The target is ribosomal RNA small subunit methyltransferase G from bacteria; the sequence shown may be a single domain of it.

Target sequence: MFHVKHFNIPDEKIKRIEEYVSELLRWNRRINLIGRDDEDWVWDFLVYPICLLSLKIRTGTLLDLGAGSGVGGFVLKIINEELNVTMAERREKKCVFLRHIKTKLGIDVDIYCGDVREGDFTGFDYLLLRGVRLQPWHKGIARYIIYFSDIEGEWRIKEVIKWKKGKIRIIEGIE

Starting binder sequence: ERLTARQFNLADQLKQIVREAGGGELSAAVVRASRRSLESPAALERFIRRYPEVVEEYERRRR

Predicted starting complex, target first:
């Protein structure tokens, strides 16, 4: 909670993020969305770096690929309402959760339940990868790839955002 | 009835074109129709039939 106050986020948006975290923890008991039942960890590790991203990713189109719990897409959309967020998730139980959040909290995101490789998903400004390994087929989807892990292979890193628990890499997504 | 990956991607990109072209000046009807195109294959087909100029712009961007 107190960590997000450093970002000058309006109280009403903080309240919506709190509602999202509450629902995430409730559902996680049943379908293991995040692997931990620890609210402080959710705020400090999952939410906080998304707040950092929100300072740079304000508008445009974003694909949250392998959205899982949806923390990336939902929190970004709550903070930056002008951002167009599409979430893609292959696992049905996780898709049910994502749709539940969209409906219950009124968050205007688009949700695709399936494998994006079966379509020609391109033309995005941002591709968000968290918990999904960066692979060659991710090229061409978006202008920039936002990646949370160490990079293997040949990728052009445009920027690195450092924070207490790690690094967020902004990678050139088109060649 | 669910959209296929290609149908979803098409609807999503057509919606983006509408948003870019409007900048807040397009009629509410076109904007709503583009959002509804993501709800079903029938809604997507209806959008394509009603707004062929948006589809033409999509095809132009792919070339």
């Amino acid at each position: 909670m107190f960590h997000v106050k450093h970002f000058n986020i309006p109280d009403e948006k903080i309240k919506r993020i709190e509602e999202y975290v509450s629902e995430l923890l409730r559902w996680n008991r049943r379908i293991n969305l995040i692997g931990r039942d620890d609210e402080d960890w959710v705020w400090d590790f999952l939410v906080y770096p998304i707040c950092l991203l929100s300072l740079k990713i304000r508008t445009g189109t974003l694909l949250d690929l392998g959205a899982g719990s949806g923390v990336g897409g939902f929190v970004l959309k709550i903070i930056n309402e002008e951002l167009n967020v599409t979430m893609a998730e292959r696992r049905e139980k996780k898709c049910v959760f994502l749709r539940h959040i969209k409906t219950k909290l009124g968050i205007d995101v688009d949700i695709y339940c399936g494998d994006v490789r079966e379509g020609d998903f391109t033309g995005f400004d941002y591709l968000l990868l968290r918990g999904v390994r960066l692979q060659p087929w991710h090229k061409g989807i978006a202008r920039y790839i936002i990646y949370f892990s160490d990079i293997e292979g040949e990728w052009r890193i445009k920027e690195v955002i450092k924070w207490k628990k790690g690094k967020i890499r902004i990678i050139e997504g088109i060649e | 009835e669910r959209l296929t990956a290609r149908q979803f991607n098409l609807a999503d990109q057509l919606k983006q074109i509408v948003r870019e072209a409007g900048g807040g000046e397009l009629s509410a009807a076109v904007v709503r129709a583009s959002r509804r195109s993501l709800e079903s294959p029938a809604a997507l087909e209806r959008f394509i039939r009603r707004y062929p100029e948006v589809v033409e712009e999509y095809e132009r961007r792919r070339r």

Every structure and binding outcome described here is computed, not measured in a laboratory.

## Variant 1: D12K

The template is always the best design so far, and at first it is the starting binder. Assume D12K were introduced in the binder's helix 1. Is binding to the target predicted to drop?

Result: No, it's predicted to rise, and D12K joins the template. The starting binder has no settled predicted pose, so the old contacts of Asp12 can't be described. In the new model, the binder's Lys12 forms a salt bridge with the target's Asp110, hydrogen-bonds to its Asn84 and Thr86, and lies against Thr86 and Phe124. A likely reason is charge: lysine attracts Asp110, where aspartate would repel it.

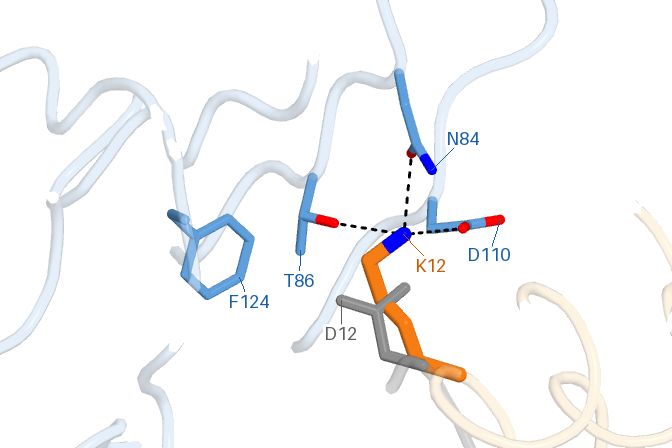
Close-up of D12K, with the old side chain in gray, the new one in orange and the target's Asn84, Thr86, Asp110 and Phe124 in blue. In every panel, a dashed line is a polar contact in that particular model; only those that persist from model to model count as bonds in the text.

## Variant 2: R2Y

Position 2 lies in the loop leading into the binder's helix 1. Would the binder bind better or worse after R2Y?

Result: Better, according to the prediction, and R2Y is carried forward. Before the mutation, the binder's Arg2 makes a salt bridge with the target's Glu92 and touches Cys113. Tyr2 gives up that salt bridge but rests against Glu92, Arg99 and Cys113. Elsewhere, the binder's Lys15 gains a salt bridge with the target's Asp108, Arg35 packs against Asp108, and the backbone of Glu39 hydrogen-bonds to Arg99. Gln16 loses its hydrogen bond to Asn84. The broad aromatic ring may help by covering more of the target's surface than arginine does here.

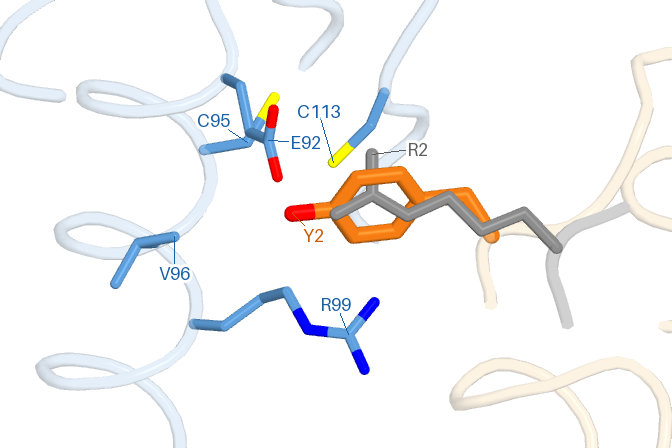
Close-up of R2Y with the target's Glu92, Cys95, Val96, Arg99 and Cys113.

## Variant 3: Y2Q

The same loop position now carries tyrosine. Is Y2Q a neutral change as far as binding goes?

Result: No, it's predicted to be detrimental, so Tyr2 stays. The binder's Gln2 still touches the target's Cys113 and adds a hydrogen bond to that residue's backbone, but it no longer reaches Glu92 or Arg99. Some contacts appear elsewhere: the backbone of Ala5 bonds to Tyr112, while Lys12 and Gln16 bond to Asn84. Others vanish, namely Arg35 against Asp108 and the Glu39 backbone bond to Arg99. Glutamine is smaller than tyrosine and has no ring, which probably explains its narrower contact with the target.

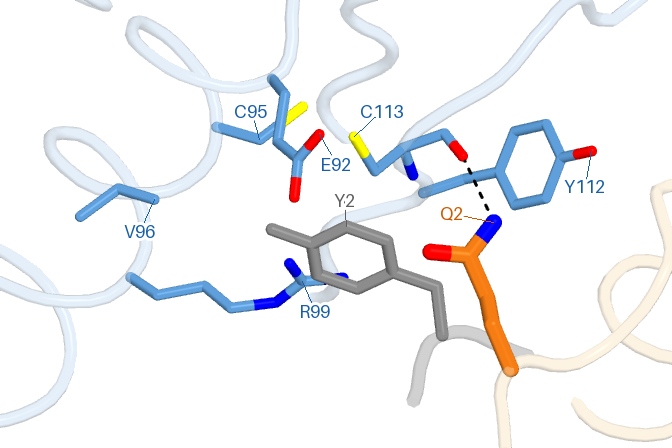
Close-up of Y2Q with the target's Glu92, Cys95, Val96, Arg99, Tyr112 and Cys113.

## Variant 4: A5T

Position 5 is near the start of the binder's helix 1. Does the A5T variant show enhanced affinity over the template?

Result: No, its predicted affinity is greatly diminished, and Ala5 is kept. In the template, the binder's Ala5 sits against the target's Tyr112 and Glu118. Thr5 keeps both contacts, adds Gly119 and hydrogen-bonds to Tyr112, so a count of its own contacts would suggest a gain. The only listed loss is Tyr2 against Glu92, which seems too little to account for so large a drop. Threonine is bulkier than alanine, and this spot may have little room for the extra size.

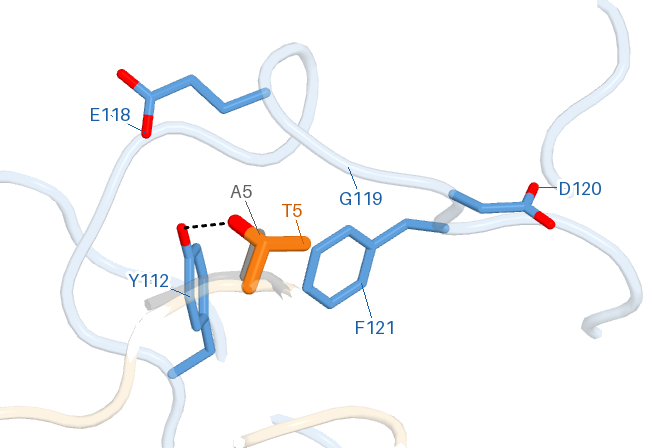
Close-up of A5T with the target's Tyr112, Glu118, Gly119, Asp120 and Phe121.

## Variant 5: R35Y

Position 35 is in the binder's helix 2. I only have budget for variants that improve binding. Does R35Y qualify?

Result: It doesn't; predicted binding goes down, and Arg35 remains. The binder's Arg35 lies against the target's Asp108 and forms a salt bridge with it. Tyr35 still touches Asp108 and hydrogen-bonds to it, but tyrosine is normally uncharged and can't replace the salt bridge. Leu38 of the binder also loses its contact with the target's Asp110. The missing positive charge is the likeliest cause.

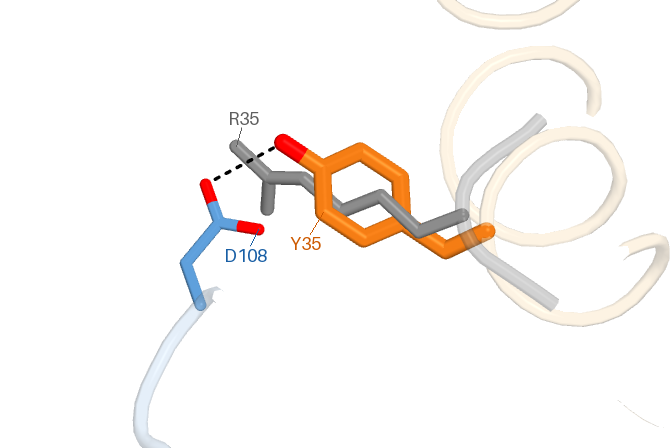
Close-up of R35Y with the target's Asp108.

## Variant 6: K12R

Back in helix 1, one positively charged residue is exchanged for another. Assume K12R were introduced. Is binding to the target predicted to drop?

Result: No, it's predicted to rise, and Arg12 enters the template. The binder's Lys12 had a salt bridge with the target's Asp110 and a hydrogen bond to Thr86. Arg12 gives up both, bonding instead to the backbone of Thr122 and lying against Phe124. Around it, the binder's Ala5 backbone bonds to Tyr112, Asn9 meets Phe121 and Gln16 meets Thr61, while Tyr2 loses its contacts with Glu92, Arg99 and Cys113. Arginine is longer and has more hydrogen-bonding groups, which may suit this stretch of the target.

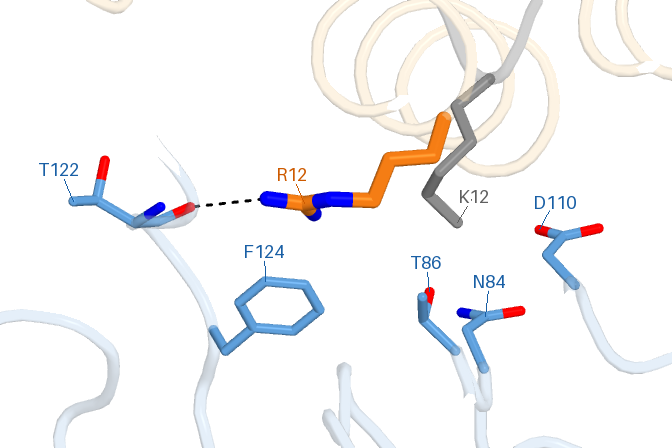
Close-up of K12R with the target's Asn84, Thr86, Asp110, Thr122 and Phe124.

## Variant 7: T4S/A5S/S34A

Three mutations arrive together: one in the first loop, one in helix 1 and one in helix 2. Would the binder bind better or worse after T4S/A5S/S34A?

Result: Much worse, by prediction, and none of the three is kept. Position 4 only grazes the target's Tyr112 before and after, and position 34 has no lasting contact either way. The binder's Ser5 stays against Tyr112 and bonds to the backbone of Glu118, but the backbone bond from position 5 to Tyr112 is gone. Arg12 loses its bond to the backbone of Thr122, and Gln16 loses both Thr61 and Asn84. Tyr2 regains Arg99 and Cys113. With three mutations at once, the blame can't yet be assigned.

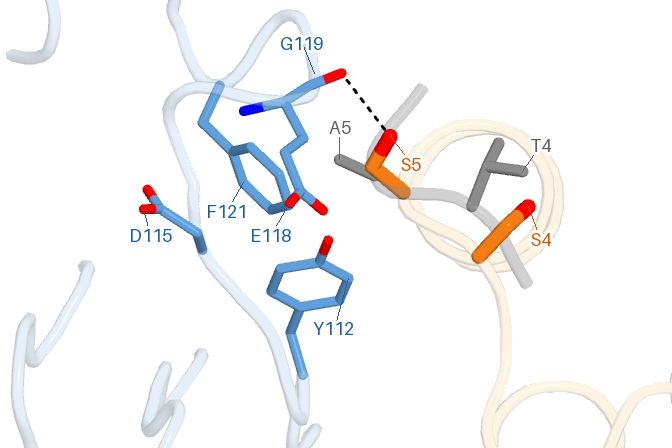
Close-up of A5S and T4S with the target's Tyr112, Asp115, Glu118, Gly119 and Phe121.

## Variant 8: I48K

Position 48 is in the binder's helix 3. Is I48K a neutral change as far as binding goes?

Result: Yes, it's predicted to be neutral, and the template keeps Ile48. Neither the binder's Ile48 nor Lys48 holds any lasting contact with the target. A greasy side chain becomes a charged one, but apparently too far from the interface to matter.

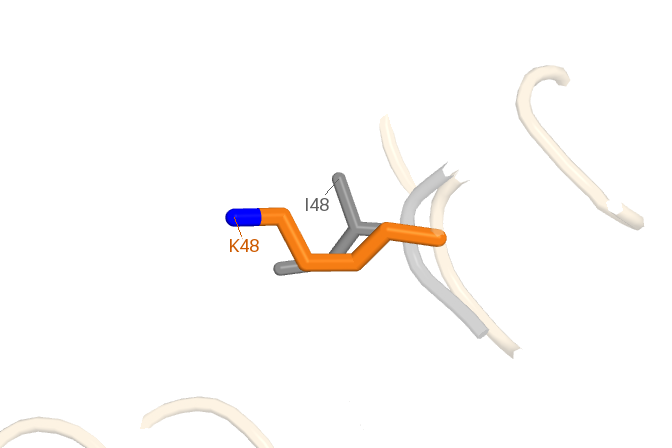
Close-up of I48K, with no target residue near enough to be drawn.

## Variant 9: A5S

One mutation from the earlier trio now stands alone. Does the A5S variant show enhanced affinity over the template?

Result: No, its predicted affinity is far lower, and Ala5 stays. The binder's Ser5 again bonds to the backbone of the target's Glu118 and loses the backbone bond to Tyr112. Gln16 again loses Thr61 and Asn84. Tyr2 gains Arg99 and Cys113, Arg35 gains Asp108, and the binder's Arg19 no longer sits near the like-charged Lys77, yet none of this rescues the variant. A5S alone is therefore enough for a large predicted loss. Serine is only slightly larger than alanine but is polar, and this site seems to tolerate neither change well.

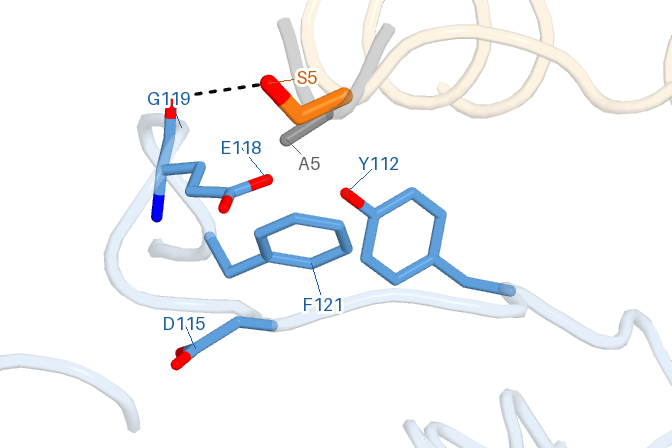
Close-up of A5S with the target's Tyr112, Asp115, Glu118, Gly119 and Phe121.

## Variant 10: R46E

Here a positive charge in the binder's helix 3 becomes a negative one. I only have budget for variants that improve binding. Does R46E qualify?

Result: It doesn't; predicted binding is flat, and Arg46 stays. Neither side chain keeps a steady contact with the target. Even a full charge reversal seems to count for little this far from the interface.

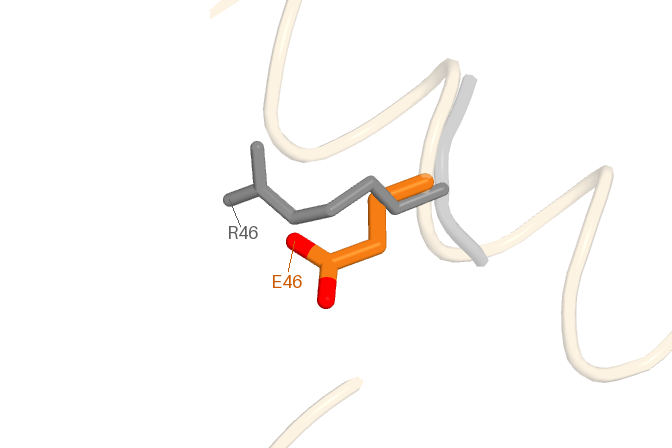
Close-up of R46E, with no target residue near enough to be drawn.

## Variant 11: S27A

Position 27 is in the binder's helix 2. Assume S27A were introduced. Is binding to the target predicted to drop?

Result: Yes, it's predicted to drop sharply, and Ser27 is retained. Neither the binder's Ser27 nor Ala27 has a lasting contact with the target, so any effect must be indirect. Gln16 loses the target's Thr61 and Asn84, Tyr2 gains Arg99 and Cys113, and Arg19 moves away from Lys77, all changes also seen with A5S. The contacts show a shifted interface but don't explain why this mutation would cause it.

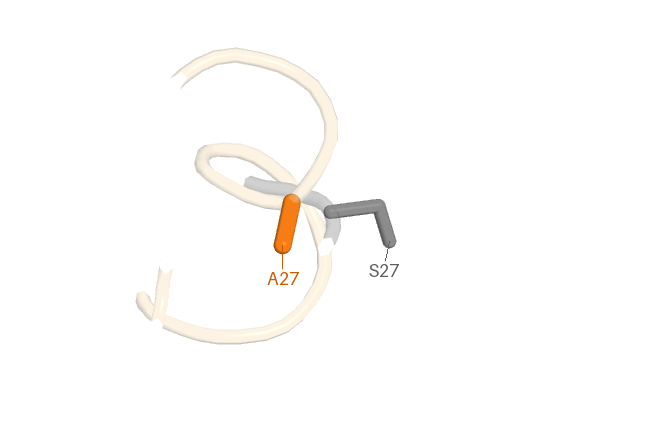
Close-up of S27A, with no target residue near enough to be drawn.

## Variant 12: T4S

Another member of the earlier trio is tried alone, in the binder's first loop. Would the binder bind better or worse after T4S?

Result: Neither, it should be similar according to the prediction, and Thr4 remains. The binder's Thr4 and Ser4 both make only glancing contact with the target's Tyr112. Both are small and carry a hydroxyl group, so a similar result is unsurprising.

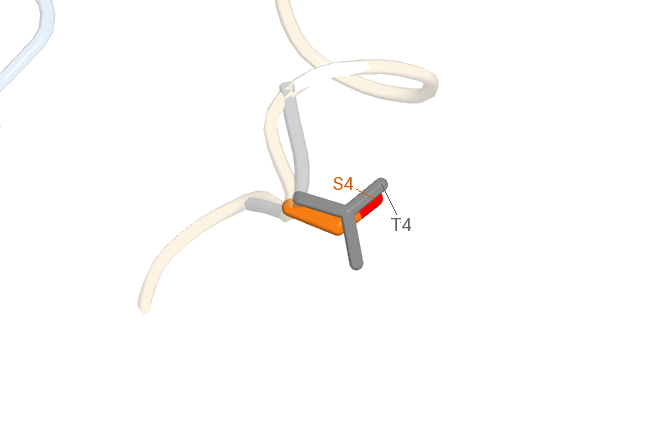
Close-up of T4S, with no target residue near enough to be drawn.

## Variant 13: L3A

The next residue along in the same loop is trimmed. Is L3A a neutral change as far as binding goes?

Result: No, it's predicted to be detrimental, so Leu3 is kept. The binder's Leu3 just brushes the target's Tyr112, and Ala3 has no steady contact. Arg12 gains a contact with Thr86, which doesn't make up for the change. Lost hydrophobic bulk may contribute, though so faint a contact leaves the result only partly explained.

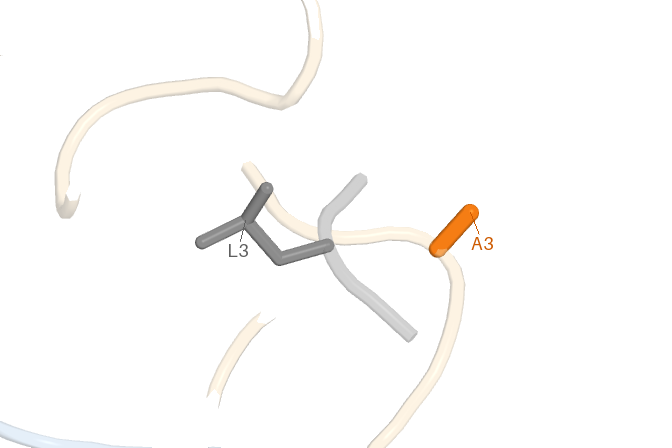
Close-up of L3A, with no target residue near enough to be drawn.

## Variant 14: V30A

Position 30 is in the binder's helix 2. Does the V30A variant show enhanced affinity over the template?

Result: No, its predicted affinity is comparable, and Val30 stays. Neither the binder's valine nor the smaller alanine touches the target steadily. Lys15 loses its salt bridge with the target's Asp108, yet the prediction barely responds, so that link may not be critical in this model.

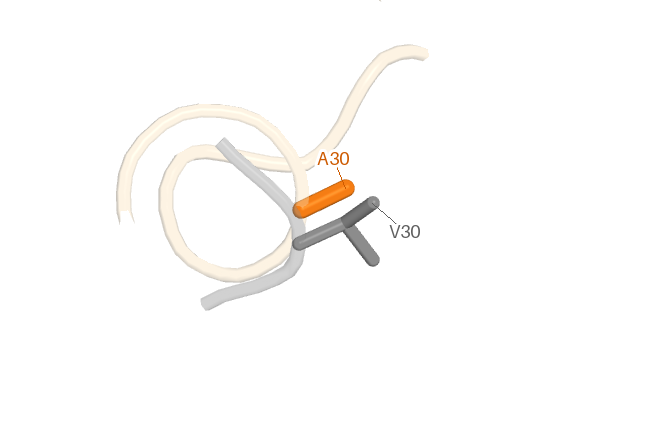
Close-up of V30A, with no target residue near enough to be drawn.

## Variant 15: Y2R/L26E/S37A

One loop mutation is combined with two in the binder's helix 2. I only have budget for variants that improve binding. Does Y2R/L26E/S37A qualify?

Result: It qualifies; predicted binding goes up, and all three mutations join the template. Tyr2 had lost its steady contacts when Arg12 came in. The binder's Arg2 now forms a salt bridge with the target's Glu92, although it also sits near the like-charged Arg99. Positions 26 and 37 don't touch the target before or after, and Lys15 loses its salt bridge with Asp108. Opposite charges at Arg2 and Glu92 offer a plausible reason, but the three mutations' contributions can't be separated.

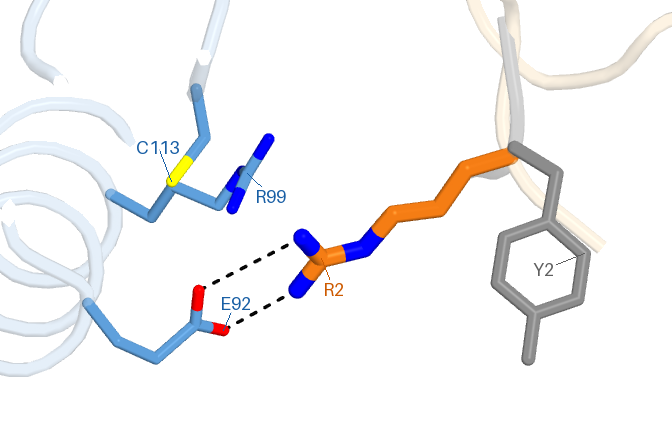
Close-up of Y2R with the target's Glu92, Arg99 and Cys113.

## Variant 16: A5F

Position 5 in helix 1 now receives a large aromatic ring. Assume A5F were introduced. Is binding to the target predicted to drop?

Result: Yes, it's predicted to drop steeply, and Ala5 stays. The binder's Phe5 touches the target's Tyr112, Asp120 and Phe121, but the contact with Glu118 and the backbone bond to Tyr112 disappear. Its neighbors suffer too: Arg6 loses Gly119, and Asn9 loses its bonds to the backbones of Gly119 and Asp120. Arg2 gains Cys113 and Lys15 regains Asp108, without rescuing the variant. The ring is probably too big for this close-fitting spot.

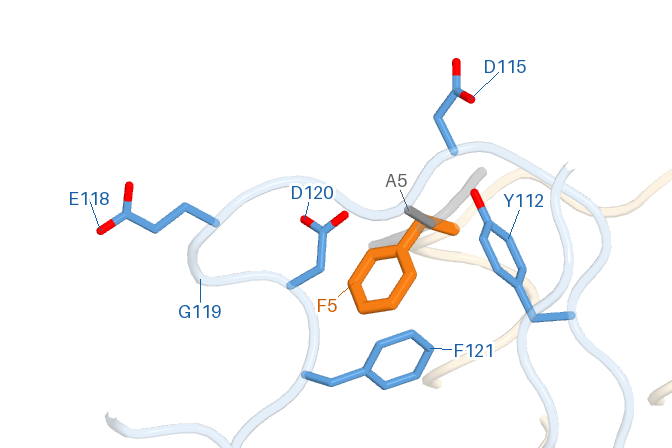
Close-up of A5F with the target's Tyr112, Asp115, Glu118, Gly119, Asp120 and Phe121.

## Variant 17: R6Q/F8W/N9P

Three mutations fall close together in the binder's helix 1. Would the binder bind better or worse after R6Q/F8W/N9P?

Result: Far worse, by prediction, and none is carried forward. The binder's Gln6 trades Arg6's contact with the target's Gly119 for a bond to the backbone of Glu118. Trp8 keeps all of Phe8's partners: Thr86, Asp110, Ile111, Tyr112 and Phe121. Pro9 touches Asp120 and Phe121 but loses Asn9's bonds to the backbones of Gly119 and Asp120. Ala5 also loses Tyr112. Proline's side chain can't form hydrogen bonds, which may be part of the problem, but no single mutation can be blamed.

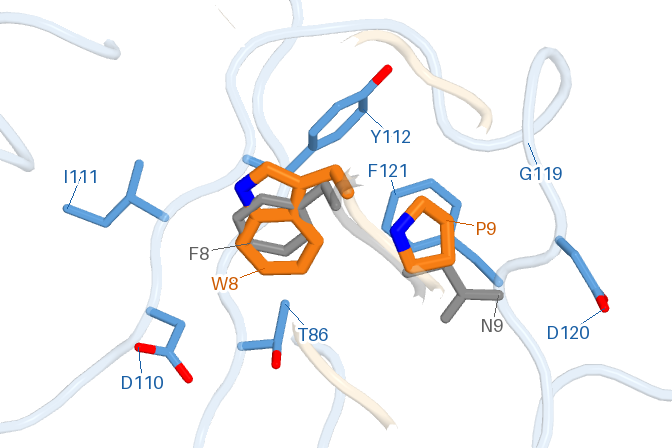
Close-up of F8W and N9P with the target's Thr86, Asp110, Ile111, Tyr112, Gly119, Asp120 and Phe121.

## The overall best

The best design is the Y2R/L26E/S37A variant, predicted to bind far better than the starting binder. It differs from the start by D12R, L26E and S37A; position 2 has returned to its original arginine.

Final binder sequence: ERLTARQFNLARQLKQIVREAGGGEESAAVVRASRRALESPAALERFIRRYPEVVEEYERRRR

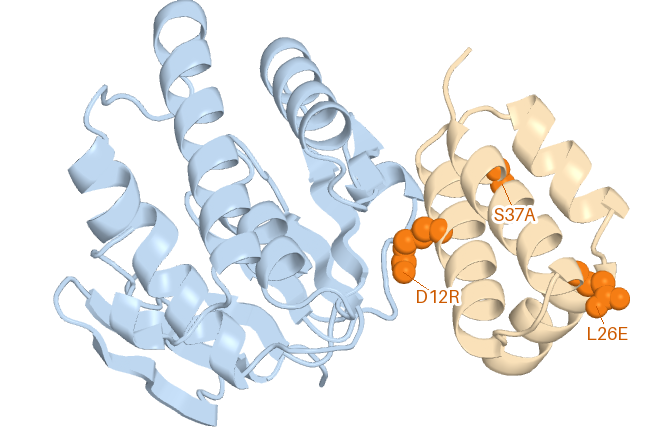
The whole final complex, with the target in pale blue, the binder in pale orange and the side chains that differ from the start as orange spheres.

## What this target wants from a binder

The predictions favor an interface carried mainly by the binder's helix 1, with support from the loop before it and from helix 2.

Position 12 wants a positive charge, with arginine favored over lysine and aspartate the one to avoid. Position 5 wants alanine: serine, threonine and phenylalanine are all predicted to be far worse. Position 35 favors arginine, which can pair with the target's Asp108 as tyrosine can't.

Position 2 is less settled. Tyrosine beats arginine in an early template and glutamine falls behind tyrosine, but arginine returns in a winning trio whose credit can't be divided.

In the final model, Phe8 supplies an aromatic surface for the target's Tyr112 and Phe121, Asn9 bonds to the backbones of Gly119 and Asp120, and Arg6 rests on Gly119. Keeping all three is the cautious choice, since they were changed only together. Lys15 pairs with Asp110, and Gln16 reaches Thr61 and Asn84; neither was mutated.

Leu3 and Ser27 are also worth keeping, though contacts explain them poorly. Positions 4, 30, 46 and 48 tolerated the single changes tried, so they look like poor places to seek stronger predicted binding.